The target is a bAvd-like domain-containing protein, and the sequence here may be just one domain of it. The site is mostly helical, with an acidic stretch next to a hydrophobic patch. The binder is an antibody Fv. All structures and outcomes below come from computation, and none has been measured at the bench.

Target: MEKLVLYQKVYDFLLYLYPIIAKFPKYEKFTLQTQIKNCVIDLERCVIKANKSTAKKSNLYEADVLIEELKMLIRLAHDLRYINPKQYGVICGKIAEIGSLLGGLIKFAQSGR

Starting design: VH: EVQLQESGPSLVKPSQTLSLTCSVTGDSITRGGWSWIRKFPGNKLEYMGYIFTGRFTYYHPSLKSRISITRDTSKNQHYLQLSSVTTEDTATYYCANRRLYYWGEGTLVTVSA VL: DIVLTQSPATLSVTPGDSVSLSCRASQSVRPYLHWYQQKSHESPRLLIKYAEFLYSGIPSRFSGSGSGTDFTLSINSVETEDFGMYFCQQVSRNLRTFGGGTKLEIK

The two are predicted to dock like this:
């Protein structure tokens, strides 16, 4: 149940984020824009693998690293003024929610429950 | 397959700047981050820092005043510069990706008068 | 800085022996600890990621475990190709740190 919620939250985040990063300057199309997209897609892939694999914890840990990388990329986009302060706040809030759900799943997996 | 290769001088005089190149094949250096690590005589490993997305750098606090990590995307290379070297900077220098999954072969640099 | 203390510094064994190498962290890093092997004249090779997961292509005789600040790399039935240096490394902080290493050598 919580794994399905995490999957859906990352998918909804991707849907929210795509039109925002699509407005980055054209010279970022194959750099920062693509880097952000790939990071979120890789995050979703890790969530899918954690659902379907006996190596659940390893994929949850990879997802946790990807969240930290995503924060770095979003911070850069904000510092370069591609994302305004309001958008940055909303994006950070969504990332924090995903991180909280992931943290709960990691703790649950570590407890054996 | 990602391969990394270090190149540069094997002997540097004290007070000079050590300059090394890491050539990357099998992946674009625009993806993710790229690190430098060194191994001192006696097998002590030290993480020196990374460049992430070409715009974020992180440096070991003890090296921060002397170190620069940069890249050239047209050559698919990243670089280490370490200024004001002393004999204590004698080490084998490795480049790697930021996660340290892929390492170069290493290059021995001796700092000697 | 997170200090990683490896013990023993040197471990002398006969091929076929089973061994355990210890890594202790000054602060909790679980699960963000990796194990590397470095043979003479080679670069480090990732063995175990996230304390317990074999990296691709690593033989199953290698295994890792850990709790809180204490981590163990185990080699079941050491082979002649396994002799060399072993390092633990934490990735829970931007400042990555390595243990001092354990030398696995033939008795």
């Amino acid at each position: 149940m919580e794994k399905l919620v995490l999957y859906q939250k990352v998918y909804d985040f991707l849907l929210y984020l795509y039109p925002i990063i699509a407005k980055f300057p054209k010279y970022e199309k194959f750099t920062l824009q693509t880097q952000i997209k790939n990071c979120v897609i890789d995050l979703e892939r890790c969530v899918i693998k954690a659902n379907k694999s006996t190596a659940k914890k390893s994929n949850l840990y990879e997802a946790d690293v990807l969240i930290e990388e995503l924060k770095m990329l979003i911070r850069l986009a904000h510092d370069l003024r591609y994302i305004n302060p309001k958008q940055y706040g909303v994006i950070c809030g969504k990332i924090a929610e995903i991180g909280s759900l992931l943290g709960g799943l990691i703790k649950f997996a570590q407890s054996g429950r | 397959e990602v391969q990394l290769q270090e190149s540069g001088p094997s002997l540097v005089k004290p007070s000079q700047t050590l300059s090394l190149t890491c050539s990357v094949t099998g992946d674009s250096i625009t993806r993710g981050g790229w690190s430098w690590i060194r191994k001192f005589p006696g097998n002590k490993l030290e993480y020196m820092g990374y460049i992430f997305t070409g715009r974020f750098t992180y440096y070991h606090p003890s090296l921060k005043s002397r170190i620069s990590i940069t890249r050239d995307t047209s050559k698919n290379q990243h670089y280490l510069q370490l200024s004001s070297v002393t004999t204590e900077d004698t080490a084998t220098y490795y480049c790697a990706n930021r996660r340290l999954y892929y390492w170069g072969e290493g290059t021995l640099v001796t700092v000697s008068a | 800085d997170i200090v990683l203390t490896q013990s023993p510094a040197t471990l002398s064994v006969t091929p076929g022996d089973s061994v355990s190498l210890s890594c202790r962290a000054s602060q909790s890093v679980r699960p963000y600890l990796h194990w590397y092997q470095q043979k003479s004249h080679e670069s480090p090779r990732l063995l175990i990621k996230y304390a317990e997961f074999l990296y691709s292509g690593i033989p199953s005789r290698f295994s890792g475990s850990g709790s809180g600040t204490d981590f163990t790399l185990s080699i079941n039935s050491v082979e002649t190709e396994d002799f060399g240096m072993y390092f633990c490394q934490q990735v829970s902080r931007n400042l990555r740190t390595f243990g001092g290493g354990t030398k696995l050598e033939i008795k």

Numbering is sequential along each chain. Binder residues are marked heavy or light, and unmarked residues are the target's. At the start, heavy CDR-H2 covers M72, L73 and L76, CDR-H3 pairs arginines with E62 and E69, and the light chain gathers around Y61. Each trial is compared with the parent, the best design so far.

Trial 1. Light P31A, in CDR-L1, seems to enhance predicted affinity. Alanine rests against Y61 as proline does, and neighbouring light R30 gains a salt bridge to D64. Removing the proline ring may free the loop to make this pairing. The replacement is kept.

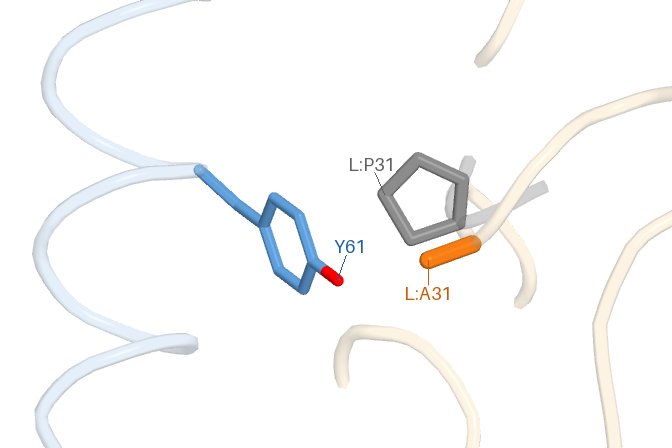
Light P31A beside Y61, with the old side chain gray, the new one orange and target residues blue. Throughout, dashed lines are the polar contacts of just the one model drawn; only those that persist from model to model count as bonds in the text.

Trial 2. Bearing heavy F52L in CDR-H2, the binder is predicted to bind more strongly. Leucine keeps the packing against M72 and L73, gives up that against E69, and adds a backbone hydrogen bond to Q35. Heavy G32 also gains a backbone bond to Q35 and heavy R55 a hydrogen bond to Y82, while heavy T53 leaves L73 and heavy R99 loses its salt bridge to E69. The smaller hydrophobe probably lets the loops settle against Q35. This becomes the parent.

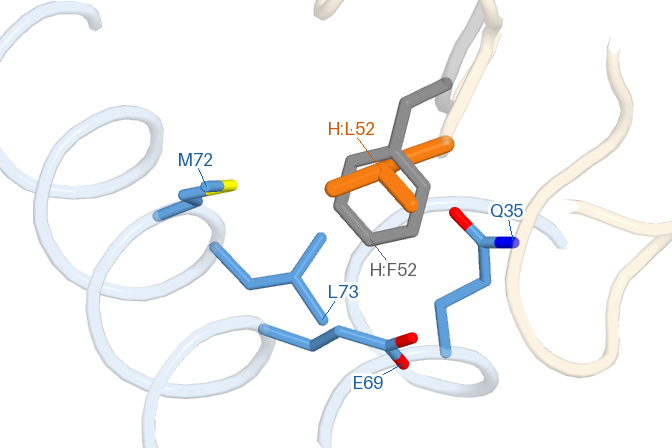
Heavy F52L with Q35, E69, M72 and L73.

Trial 3. For heavy T53V, computed affinity is lower than the parent's. This CDR-H2 position trades a backbone hydrogen bond with Q35 for simple packing on it. Valine has threonine's shape without its hydroxyl, and the packing apparently does not repay the lost bond. The parent stays.

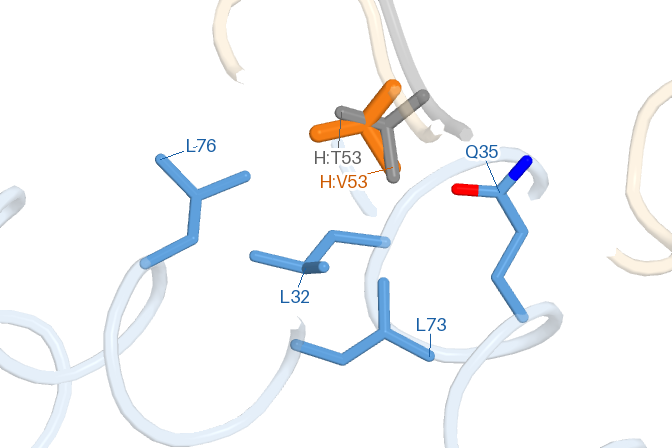
Heavy T53V with L32, Q35, L73 and L76.

Trial 4. Light Y50H, in CDR-L2, seems to diminish predicted affinity sharply. Tyrosine lies against Y61 and E62 and hydrogen bonds to E62. The shorter histidine may be unable to do both, but the variant cannot be placed reliably on the target, so its contacts are unknown. It is dropped.

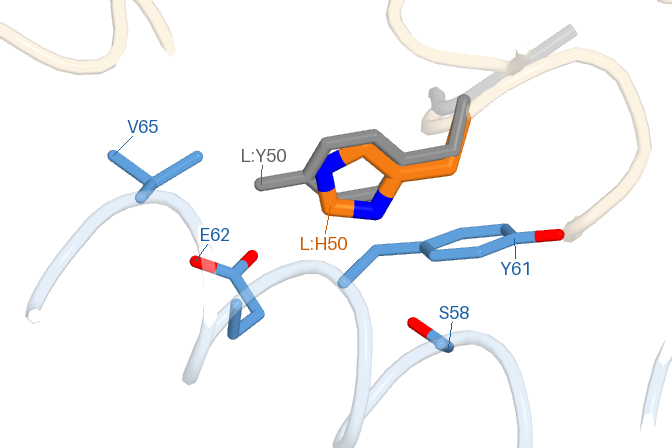
Light Y50H with S58, Y61, E62 and V65.

Trial 5. With light Y50H+E52D, the binder is expected to bind far less strongly. In the parent, light E52 forms a salt bridge with K57, and aspartate offers the same charge at shorter reach. Again no dependable complex emerges. Since the histidine alone causes a large drop, the aspartate cannot be judged. Neither is kept.

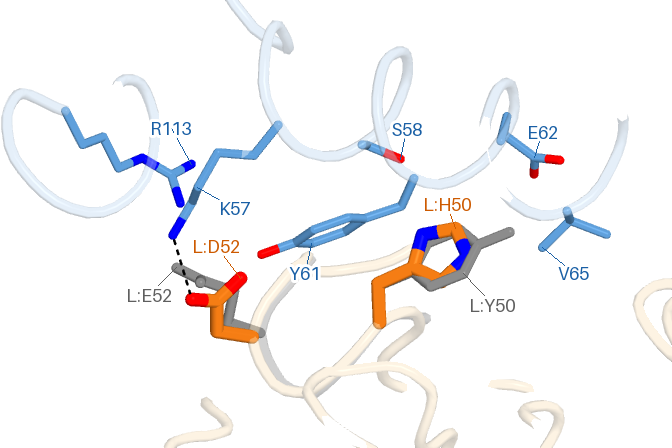
Light Y50H+E52D with K57, S58, Y61, E62 and V65.

Trial 6. For heavy Y50W+F56L, modelled affinity is higher than the parent's. Heavy Y50 only grazes M72, whereas the larger tryptophan packs against it, and heavy L56 maintains the phenylalanine's contact with the same methionine. Framework residue heavy R71 gains a hydrogen bond to Q35, while heavy T53 loses its backbone bond to Q35 and heavy R55 its bond to Y82. Enlarging one CDR-H2 side chain and shrinking another may improve the fit around M72, though their contributions cannot be separated. Both carry forward.

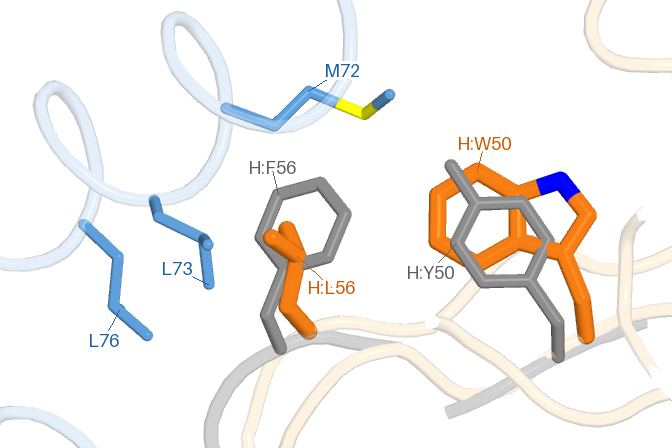
Heavy Y50W+F56L with M72, L73 and L76.

Trial 7. Light Y50G appears to reduce computed affinity. Glycine gives up the packing and hydrogen bond with E62 and scarcely reaches Y61. Light A31 also comes off Y61, and heavy R55 off L76. New contacts of heavy R98 with M72 and heavy R99 with V65 apparently do not compensate. The tyrosine stays.

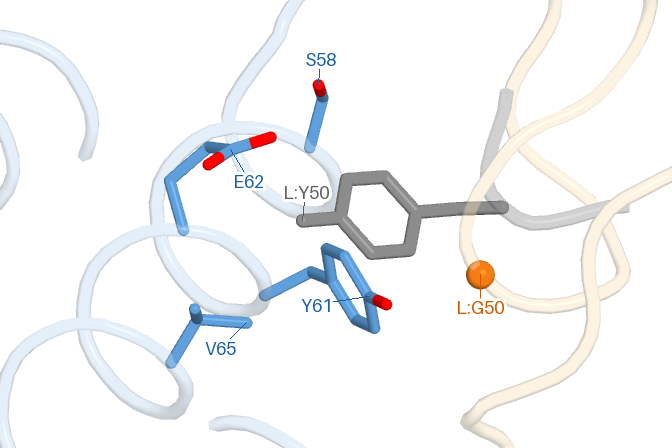
Light Y50G with S58, Y61, E62 and V65.

Trial 8. Carrying light Y50P, the binder is predicted to bind less strongly. Proline still packs against Y61 but leaves E62, while heavy R99 picks up V65 and light K49 hydrogen bonds to S58. This suggests that touching Y61 is insufficient and that the tyrosine's hold on E62 matters. The parent is unchanged.

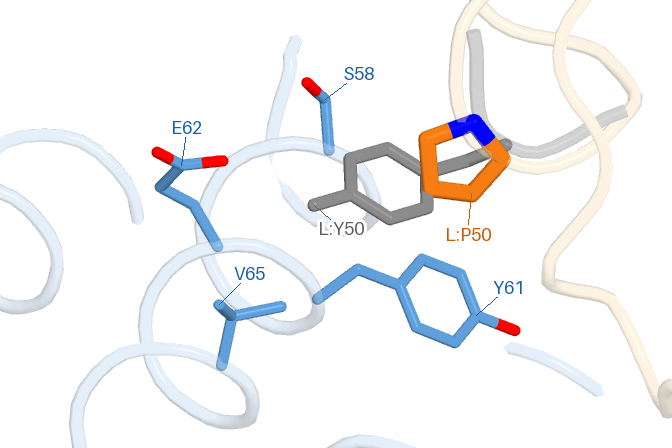
Light Y50P with S58, Y61, E62 and V65.

Trial 9. For heavy R98M, in CDR-H3, computed affinity is similar to the parent's. Here arginine only brushes E69 and M72, and methionine only brushes E69. Heavy R99 gains a salt bridge to E69 and packing on V65, so it may cover for the missing charge. The replacement is not kept.

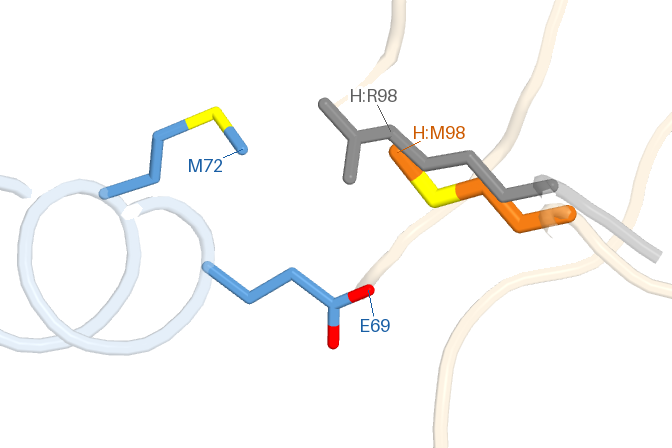
Heavy R98M with E69 and M72.

Trial 10. Light K49N+Y50E seems to cut predicted affinity severely. Both original residues engage E62, the framework lysine through a salt bridge, and the variant has no reliable placement. Removing a positive charge and adding a negative one beside a glutamate plausibly turns attraction into repulsion, but neither replacement is tested alone. Both are discarded.

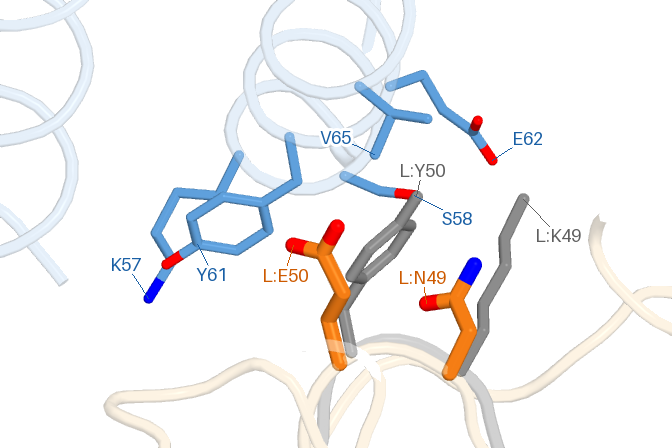
Light K49N+Y50E laid onto the parent's pose, with K57, S58, Y61, E62 and V65.

Trial 11. Bearing heavy T53V, the current parent is predicted to bind more strongly. Threonine now packs on L76, whereas valine lightly touches L32, Q35, L73 and L76, and heavy T30 gains a backbone hydrogen bond to N38. The result reverses trial 3. A likely reason is that heavy Y50W+F56L has already removed the threonine's bond to Q35, so a nonpolar side chain among leucines no longer carries that cost. Valine is kept.

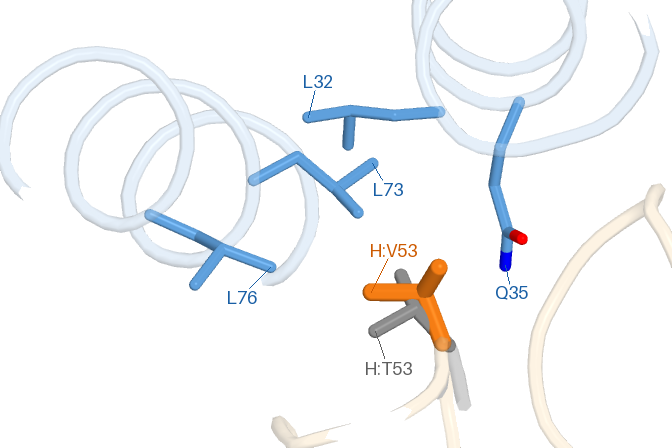
Heavy T53V with L32, Q35, L73 and L76.

Trial 12. For heavy G54E, in CDR-H2, modelled affinity is higher than the parent's. Glycine makes no consistent contact, and glutamate merely skims T31 and L76, while heavy V53 gains packing on Q35. No salt bridge appears, and these small changes do not clearly explain the gain. The variant becomes the parent.

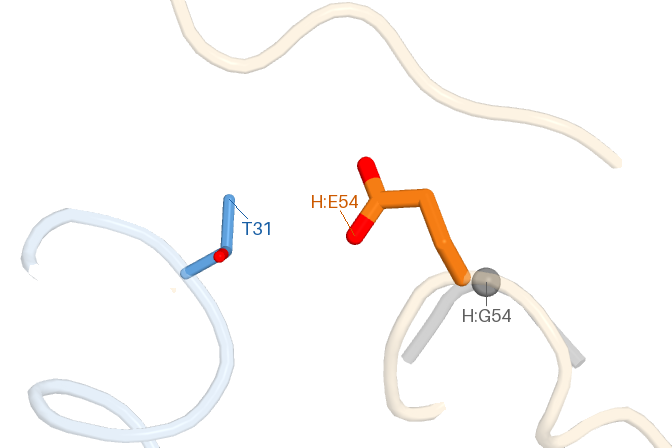
Heavy G54E with T31.

Trial 13. Heavy I29L, in CDR-H1, seems to leave predicted affinity intact. Both isomers make only glancing contact with Q35, so the altered branching probably matters little to the target. The parent stays.

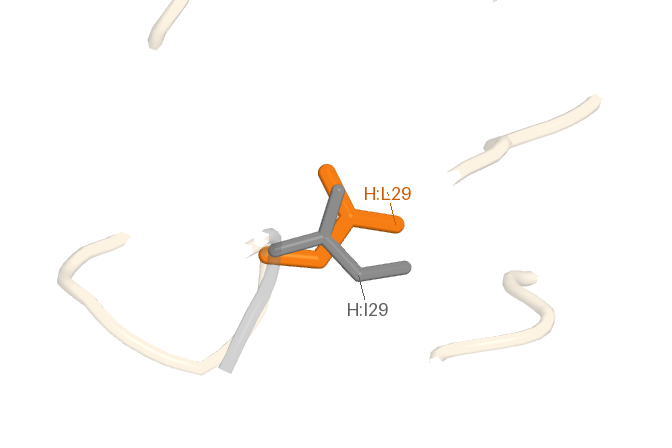
Heavy I29L, with no target residue near enough to draw.

Trial 14. With light Y32V in CDR-L1, the binder is expected to bind about as strongly as before. Tyrosine packs against Y61 and D64 and hydrogen bonds to D64, while valine has no lasting contact. The contacts do not explain this tolerance, a reminder that a visible interaction can be dispensable. Valine is not adopted.

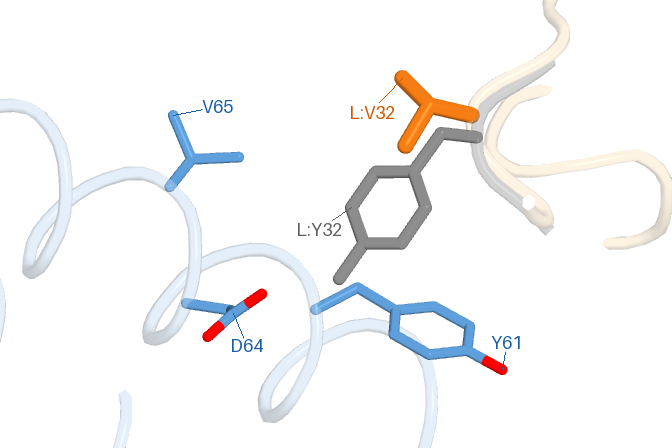
Light Y32V with Y61, D64 and V65.

Trial 15. For heavy T30V, in CDR-H1, computed affinity is similar to the parent's. The backbone hydrogen bond to N38 persists, so it apparently needs no hydroxyl. Added packing of heavy R99 on L66 and light Y50 on V65 brings no clear benefit, and threonine stays.

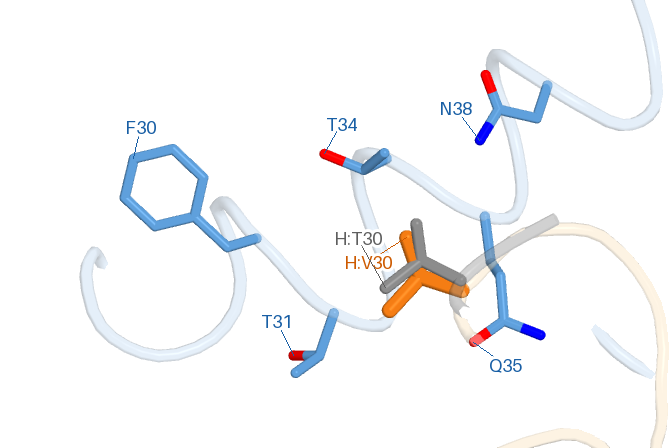
Heavy T30V with F30, T31, T34, Q35 and N38.

Trial 16. Heavy T30S+G32R seems to diminish predicted affinity. The backbone bond at heavy position 30 moves from N38 to Q35. Heavy R32 retains glycine's backbone bond to Q35 and forms a salt bridge with D42, but heavy R31 loses its own bridge to D42. Heavy L52 also leaves L73, and heavy R71 loses its bond to Q35. The bulky arginine may displace its neighbours, though the serine could contribute too. Neither is kept.

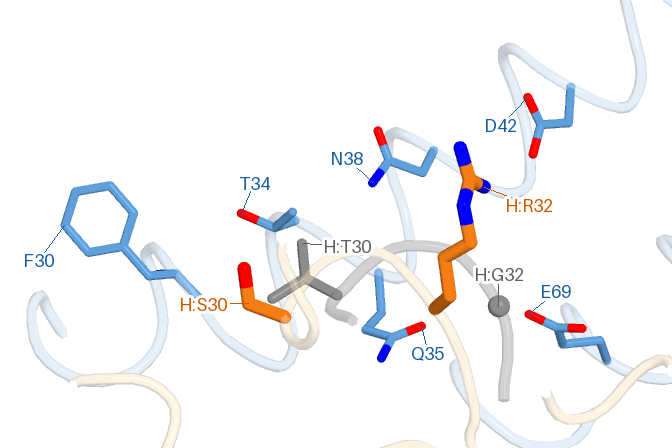
Heavy T30S+G32R with F30, T34, Q35, N38, D42 and E69.

The best design overall is that of trial 12, carrying light P31A and heavy Y50W+F52L+T53V+G54E+F56L. It is predicted to bind far more strongly than the starting design, and its interface is modelled with confidence.

Final design: VH: EVQLQESGPSLVKPSQTLSLTCSVTGDSITRGGWSWIRKFPGNKLEYMGWILVERLTYYHPSLKSRISITRDTSKNQHYLQLSSVTTEDTATYYCANRRLYYWGEGTLVTVSA VL: DIVLTQSPATLSVTPGDSVSLSCRASQSVRAYLHWYQQKSHESPRLLIKYAEFLYSGIPSRFSGSGSGTDFTLSINSVETEDFGMYFCQQVSRNLRTFGGGTKLEIK

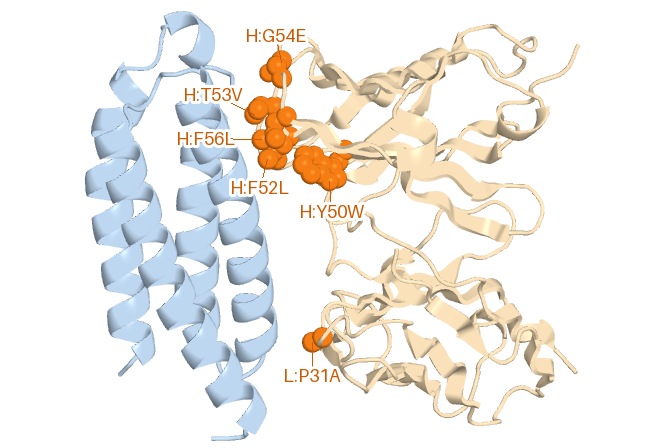
The final complex, with the target pale blue, the binder pale orange and side chains that differ from the start as orange spheres.

Over M72, L73 and L76, the predictions favor a fitted hydrophobic CDR-H2: leucine at heavy 52, tryptophan at heavy 50 together with leucine at heavy 56, and valine at heavy 53 once that pair is present. Glutamate is preferred to glycine at heavy 54, for unclear reasons. Beside this patch, the favored design holds Q35 and N38 through backbone hydrogen bonds at heavy 30, 32 and 52, helped by heavy R71, and pairs heavy R31 with D42.

Around Y61 and E62, the clearest preference is for tyrosine at light 50, which supplies both a ring and a hydrogen bond donor. Alanine is favored over proline at light 31, and light F53 adds aromatic packing. Complementary charges surround them: light K49 and heavy R99 meet E62, heavy R98 meets E69, and light E52 meets K57. Heavy 29, 30 and 98 and light 32 each tolerate the single nonpolar replacement tried. The predictions argue against shortening light Y50, against making the surface opposite E62 more acidic, and against combining serine at heavy 30 with a bulky arginine at heavy 32.